User: The target is the lipoyl-binding domain of glycine cleavage system H protein from Gloeobacter violaceus.

Target sequence: TVVVGVTSYAVDQLGDIVFVSLPEEGDRINRGDSFGSIESVKAVEELYAPLSGTVLSVNTVAVEDPALIGSDPYGDGWLIKVR

Starting nanobody, numbered sequentially: EVQLVESGGGVVQPGGSLRLSCAASGFTFSTYVVYWYRQAAGIERELIATIIAAGRRIYVDSVKGRFTISRDNSENTMYLQMNSLRAEDTGLYYCARKSVYRGQKDYWGQGTLVTVSS

Co-folded model of the target and the binder:
């Protein structure tokens, strides 16, 4: 199982994160393809899959409160878990 | 059916004020984040303000101190108070409910036109 998130560098470049769109559990993602998007006060960016697999879970806390992605990108601010 | 209807736009002189409304229907308004965007001619739609989790109000730098977002969950309505208007604020103002699931549809209103001119 692999946990996918954004780096602290990406967070610093984005600024305040206001929205994230993610796949649903069971969706298939392919390495290099967009699996979702993230929007901040500065930009809208596509989120690209680092590997291929099936989405096992989605961080619904981060979806409901996108600021979590910026405040804790390596902890509670994860995005998806992939098999 | 999800609907968002903007109103309150008009023509105003620089330095003037307008209050925009976004009336929502067809969904549980209190449980969704709703956003204000604007679009000037020839430019991509840009985020201008929202109220995110815990009631934190977020504005882009170009409107901070001049615009105030608010919402009234009992009236299913979001507001944008625009003060000290400038010519660059001219554009079509939209409210939106964005889908958190990839592949599902975002919902946009028709927009309300704000024109700031001398």

All structures and binding outcomes here are predictions, untested by experiment.

What does Arg56→Tyr + Lys98→Ser + Val100→Leu do to the nanobody?

Advisor: Arg56 in CDR2 grazes target Asp16. In CDR3, Lys98 lies against target Phe19 and forms a salt bridge with Glu39, while Val100 pairs backbones with target Leu22 and touches Val63. The variant is predicted to bind worse, so the starting design stays. No reliable pose emerges, but losing the salt bridge is a plausible cause.

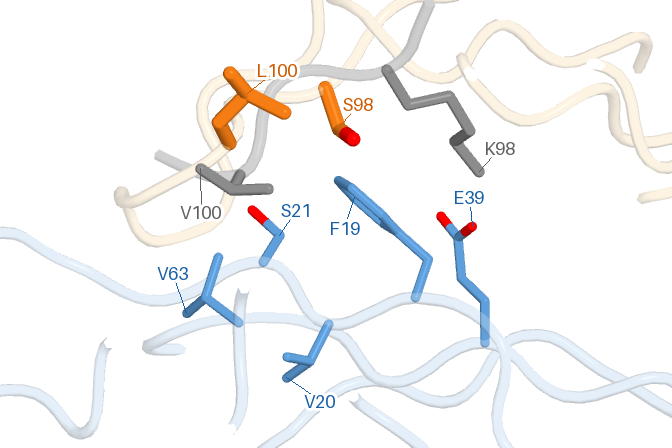
Val100→Leu and Lys98→Ser near target Phe19, Glu39 and Val63, with old side chains gray, new ones orange and target residues blue. These views use one predicted model apiece and draw its polar contacts as dashes; a bond that most other predictions lack is treated as absent in the text.

User: What about Ile52→Thr + Lys98→Arg + Val100→Tyr?

Advisor: Ile52 in CDR2 rests on target Val18, and Lys98 and Val100 make the contacts just described. Predicted binding is stronger, making this the best design so far. Thr52 has no stable contact, Arg98 keeps target Phe19 and Glu39, and Tyr100 adds target Glu64 to valine's contacts. Binder Arg56 gains a salt bridge to target Asp65. Preserving the charge at 98 while reaching more surface may explain the gain.

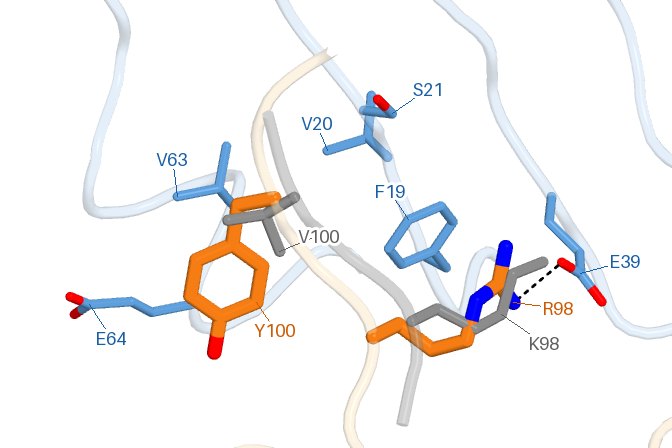
Val100→Tyr and Lys98→Arg beside target Phe19, Glu39, Val63 and Glu64.

User: And Arg102→Val alone?

Advisor: Arg102 in CDR3 hydrogen-bonds through its backbone to target Ser21 and Leu22, bonds to the Ser34 backbone, and lies against Phe35 and Gly36. Computed binding is about level, and the substitution is dropped. Valine keeps the bonds to Ser21 and Leu22 and leans on Leu22, suggesting that the main chain does much of the work here.

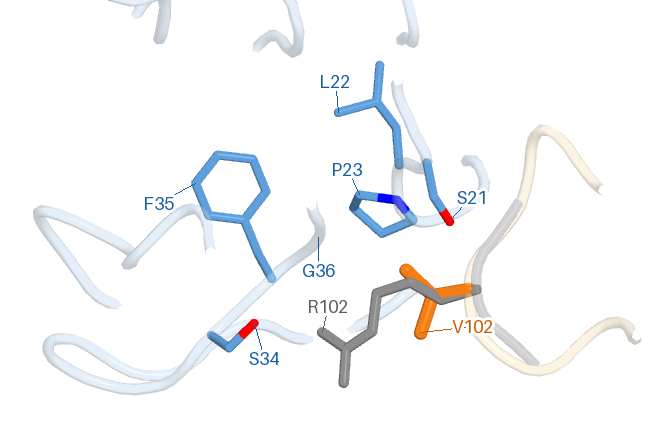
Arg102→Val with target Ser21, Leu22, Ser34 and Phe35.

User: How does Val33→Ser + Ala53→Ile + Ala54→Arg fare?

Advisor: Val33 in CDR1 brushes target Glu64, and neither CDR2 alanine has a lasting contact. Predicted affinity rises, and all three are carried forward. Ser33 and Ile53 make no consistent contact, but Arg54 forms a salt bridge with target Asp65. A positive charge beside this acidic patch is the likeliest reason, though it is not tested alone.

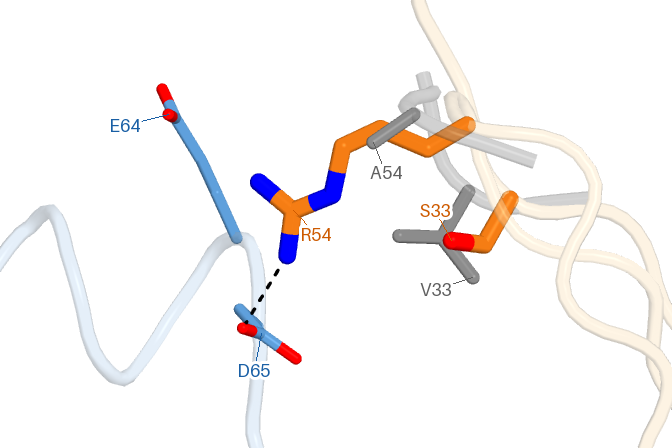
Val33→Ser and Ala54→Arg near target Glu64 and Asp65.

User: What happens with Phe29→Leu + Tyr101→Arg + Arg102→Ile?

Advisor: Phe29 in CDR1 has no regular partner, and Tyr101 in CDR3 rests on target Glu24. Arg102 engages target Ser21 to Pro23, Ser34 and Phe35. Predicted binding hardly moves, so the best design so far stands. Leu29 stays unengaged, Arg101 touches Glu24, and Ile102 lies along Ser21 to Pro23, keeping the Leu22 bond. Gains elsewhere, including a salt bridge from binder Lys64 to target Asp16, may offset losses such as binder Tyr37's hydrogen bond to target Glu39.

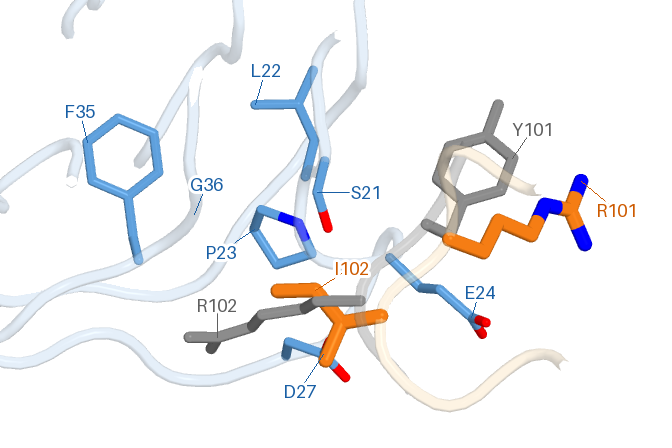
Arg102→Ile and Tyr101→Arg with target Ser21, Leu22, Pro23 and Glu24.

User: What does Arg102→His do?

Advisor: Arg102 again spans the target stretches around Leu22 and Phe35. The variant is predicted to bind slightly better and is kept. Histidine preserves the Leu22 backbone bond, nestles against Leu22, Phe35 and Gly36, and hydrogen-bonds to Ser34. Its compact, polar ring may fit this partly polar site a little more neatly.

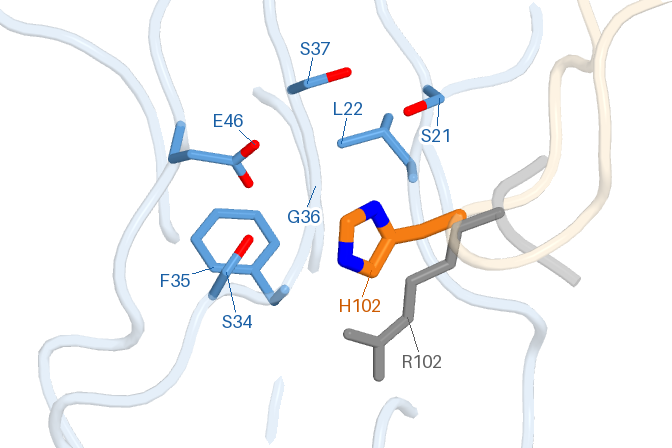
Arg102→His among target Leu22, Ser34, Phe35 and Gly36.

User: And Arg98→Tyr?

Advisor: Arg98 lies against target Phe19 and pairs with Glu39. Computed binding goes down sharply, so arginine stays. The complex cannot be modelled with confidence, but this single substitution shows that the position matters. Tyrosine cannot supply the salt bridge, and its rigid ring may also fit poorly.

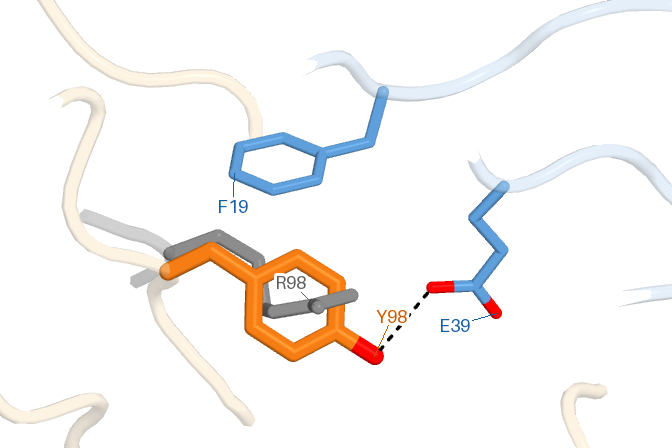
Arg98→Tyr beside target Phe19 and Glu39.

User: How about Ile53→Val + Tyr101→Arg + His102→Val?

Advisor: Ile53 now touches target Glu64, Tyr101 touches target Glu24, and His102 sits between target Leu22 and Phe35. Predicted affinity is essentially unchanged, and nothing is adopted. Val53 only skims Glu64, while Arg101 gains a salt bridge to Glu24. Val102 holds Ser21 to Pro23 but gives up Ser34 to Gly36. The new charge pair may balance the lost contacts.

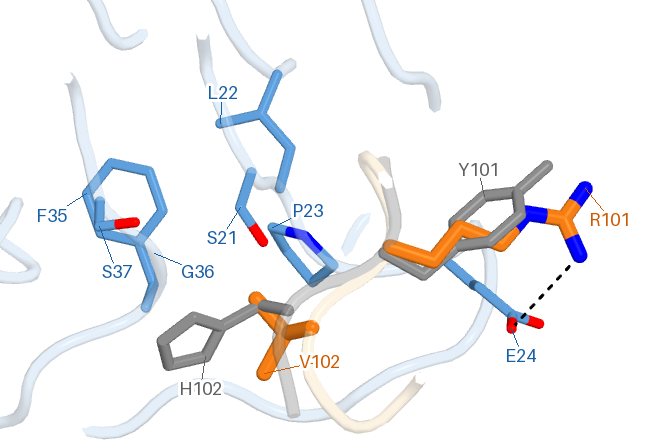
His102→Val and Tyr101→Arg near target Leu22, Pro23, Glu24 and Phe35.

User: What comes of Tyr35→Gly + Arg98→Ile + Gln104→Lys?

Advisor: Tyr35 in CDR1 covers target Val18 and Phe19 and hydrogen-bonds to the Val18 backbone. Arg98 holds target Phe19 and Glu39, while Gln104 in CDR3 has no stable contact at this stage. Predicted binding is far weaker, and the variant is set aside. There is no dependable pose to inspect, but the result fits the earlier losses whenever position 98 gives up its charge.

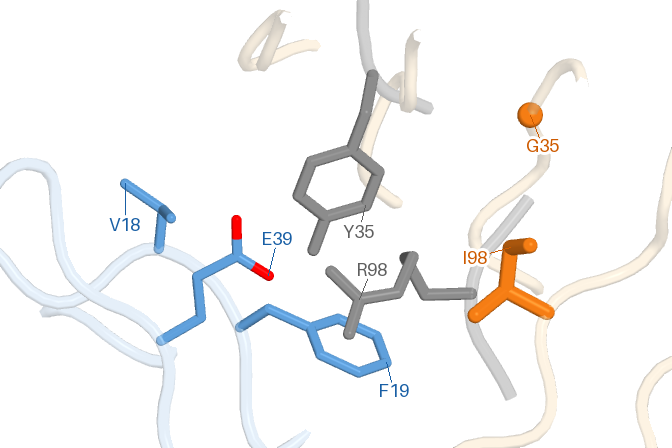
Arg98→Ile and Tyr35→Gly with target Val18, Phe19 and Glu39.

User: And Tyr35→Glu + Arg54→Tyr + His102→Gln?

Advisor: Tyr35 covers target Val18 and Phe19, Arg54 now only brushes target Glu64, and His102 occupies its site by target Leu22. This variant underperforms badly in silico and is discarded. Its placement is too uncertain to assign contacts. Adding an acid and removing an arginine probably suits this acidic target poorly, especially with the glutamate facing a hydrophobic patch.

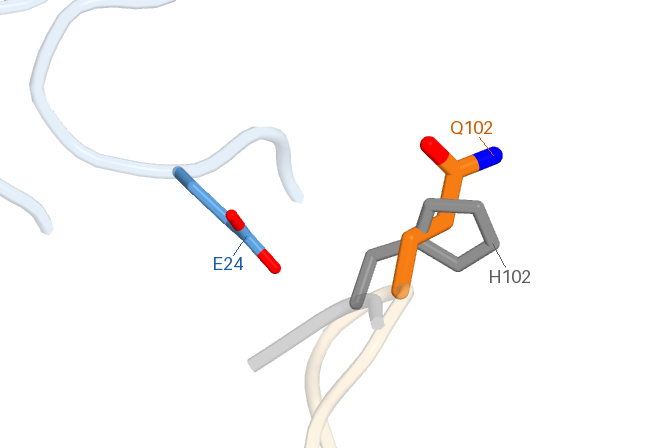
His102→Gln near target Glu24, with the old binder laid onto the new pose.

User: What about Arg98→Lys + Tyr100→Val + His102→Arg?

Advisor: Arg98 contacts target Phe19 and Glu39, Tyr100 target Leu22 and Val63, and His102 target Leu22 and Ser34 to Gly36. With the starting residues restored, predicted affinity falls steeply, so the reversal is rejected. Yet Lys98 and Val100 keep the same partners, and Arg102 makes several hydrogen bonds. Binder Leu47 loses target Val41, but the contacts do not explain so large a drop.

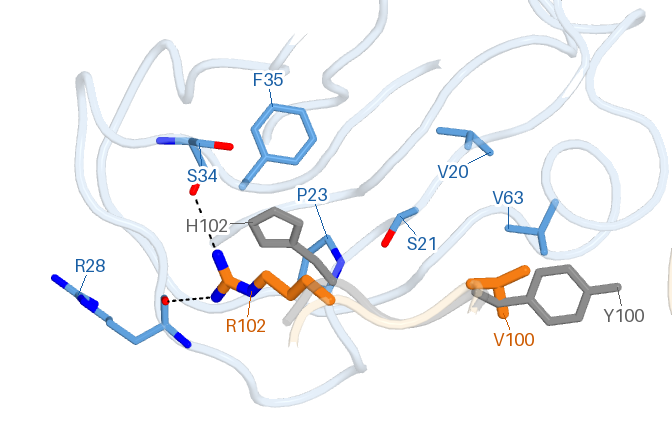
His102→Arg and Tyr100→Val near target Ser21, Arg28, Ser34, Phe35 and Val63.

User: How does His102→Leu compare?

Advisor: His102 touches target Leu22, Phe35 and Gly36 and hydrogen-bonds to Ser34. Leucine is predicted to bind worse, so histidine remains. Leu102 covers similar surface and keeps the backbone pairing, but lacks the Ser34 bond, and binder Leu47 again loses target Val41. Hydrophobic contact apparently does not replace everything the polar ring offers.

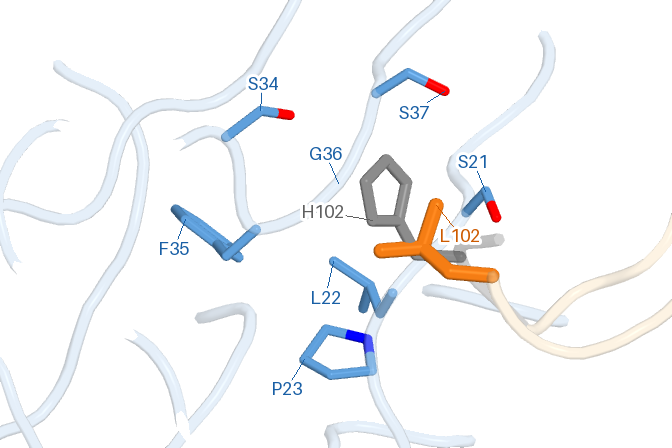
His102→Leu among target Ser21, Leu22, Ser34, Phe35 and Gly36.

User: What of Ile53→Leu + Tyr101→Arg + His102→Ile?

Advisor: Ile53 meets target Glu64, Tyr101 meets target Glu24, and His102 links target Leu22 with Ser34 to Gly36. Computed binding goes down, leaving the best design so far unchanged. Leu53 keeps Glu64, but Arg101 only grazes Leu22 and Glu24. Ile102 contacts just Leu22 and Pro23, and binder Tyr35 no longer rests against target Val18. Histidine's loss may go uncompensated without a salt bridge from 101.

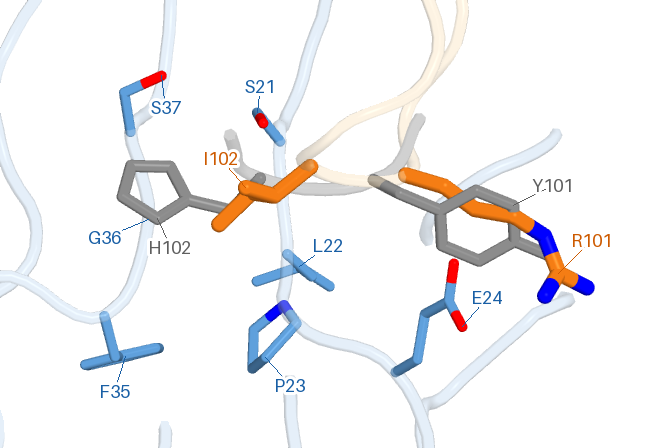
His102→Ile and Tyr101→Arg beside target Leu22, Pro23, Glu24 and Phe35.

User: And Ser33→Asn + Tyr100→Arg + Tyr101→Arg?

Advisor: Ser33 skims target Glu64, Tyr100 holds target Leu22 and Val63, and Tyr101 rests on target Glu24. The variant outperforms the best design so far in silico and replaces it. Asn33 hydrogen-bonds to the Glu64 backbone, Arg100 keeps tyrosine's contacts, and Arg101 forms salt bridges with target Glu24 and Asp27. Binder Arg56 also reaches target Ala67. The added polar pairing probably helps, with His102 retained this time, though no single substitution can take the credit.

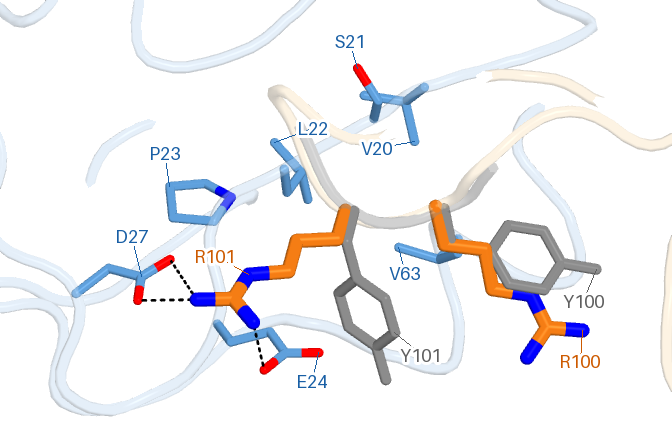
Tyr101→Arg and Tyr100→Arg with target Leu22, Glu24, Asp27 and Val63.

User: What does Tyr35→Gly + Arg56→Leu + Arg101→Lys do?

Advisor: Tyr35 covers target Val18 and Phe19, Arg56 pairs with target Asp65 and touches Ala67, and Arg101 bridges target Glu24 and Asp27. Predicted binding is slightly weaker, so these are not kept. Gly35 and Leu56 make only glancing contacts, and Lys101 keeps Glu24 but loses Asp27. Binder Asn33 and Thr50 now touch target Phe19, which may soften the loss of the tyrosine.

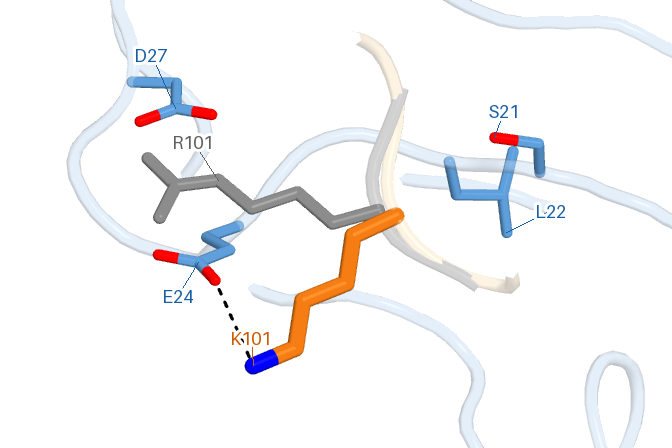
Arg101→Lys near target Ser21, Leu22, Glu24 and Asp27.

User: Which design is best overall, and what does this target want from a binder?

Advisor: The best carries Val33→Asn + Ile52→Thr + Ala53→Ile + Ala54→Arg + Lys98→Arg + Val100→Arg + Tyr101→Arg + Arg102→His. It is predicted to bind far better than the start, with moderate confidence in the modelled interface.

Final sequence: EVQLVESGGGVVQPGGSLRLSCAASGFTFSTYNVYWYRQAAGIERELIATITIRGRRIYVDSVKGRFTISRDNSENTMYLQMNSLRAEDTGLYYCARRSRRHGQKDYWGQGTLVTVSS

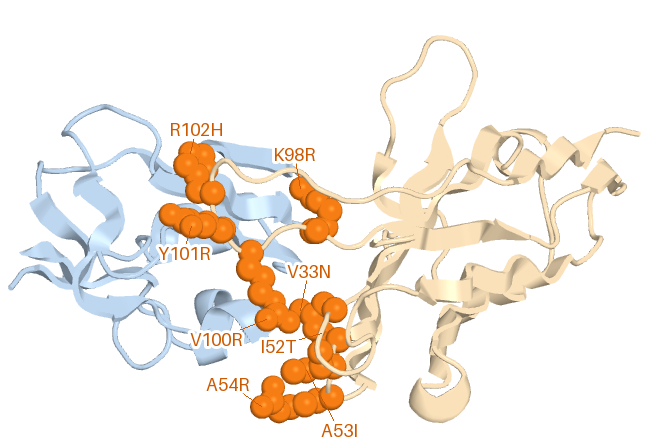
The final complex, with the target pale blue, the binder pale orange and side chains that differ from the start as orange spheres.

The predictions favor a long, positive side chain at binder position 98, lying on target Phe19 and pairing with Glu39. They also favor arginines facing the other acidic patches: 54 and 56 at target Glu64 and Asp65, and 101 at target Glu24 and Asp27.

Binder positions 100 and 102 pair backbones with target Leu22. The better designs have a large tyrosine or arginine at 100, and histidine has a slight edge at 102. Binder Asn33 and Tyr37 add hydrogen bonds, while Tyr35, Leu47, Thr50 and Ile58 cover target Val18, although one variant lacking Tyr35 loses only a little.

The predictions argue most clearly against an uncharged residue at 98. They also disfavor leucine at 102, restoring the starting residues at 98, 100 and 102 together and, less certainly, an acid at 35.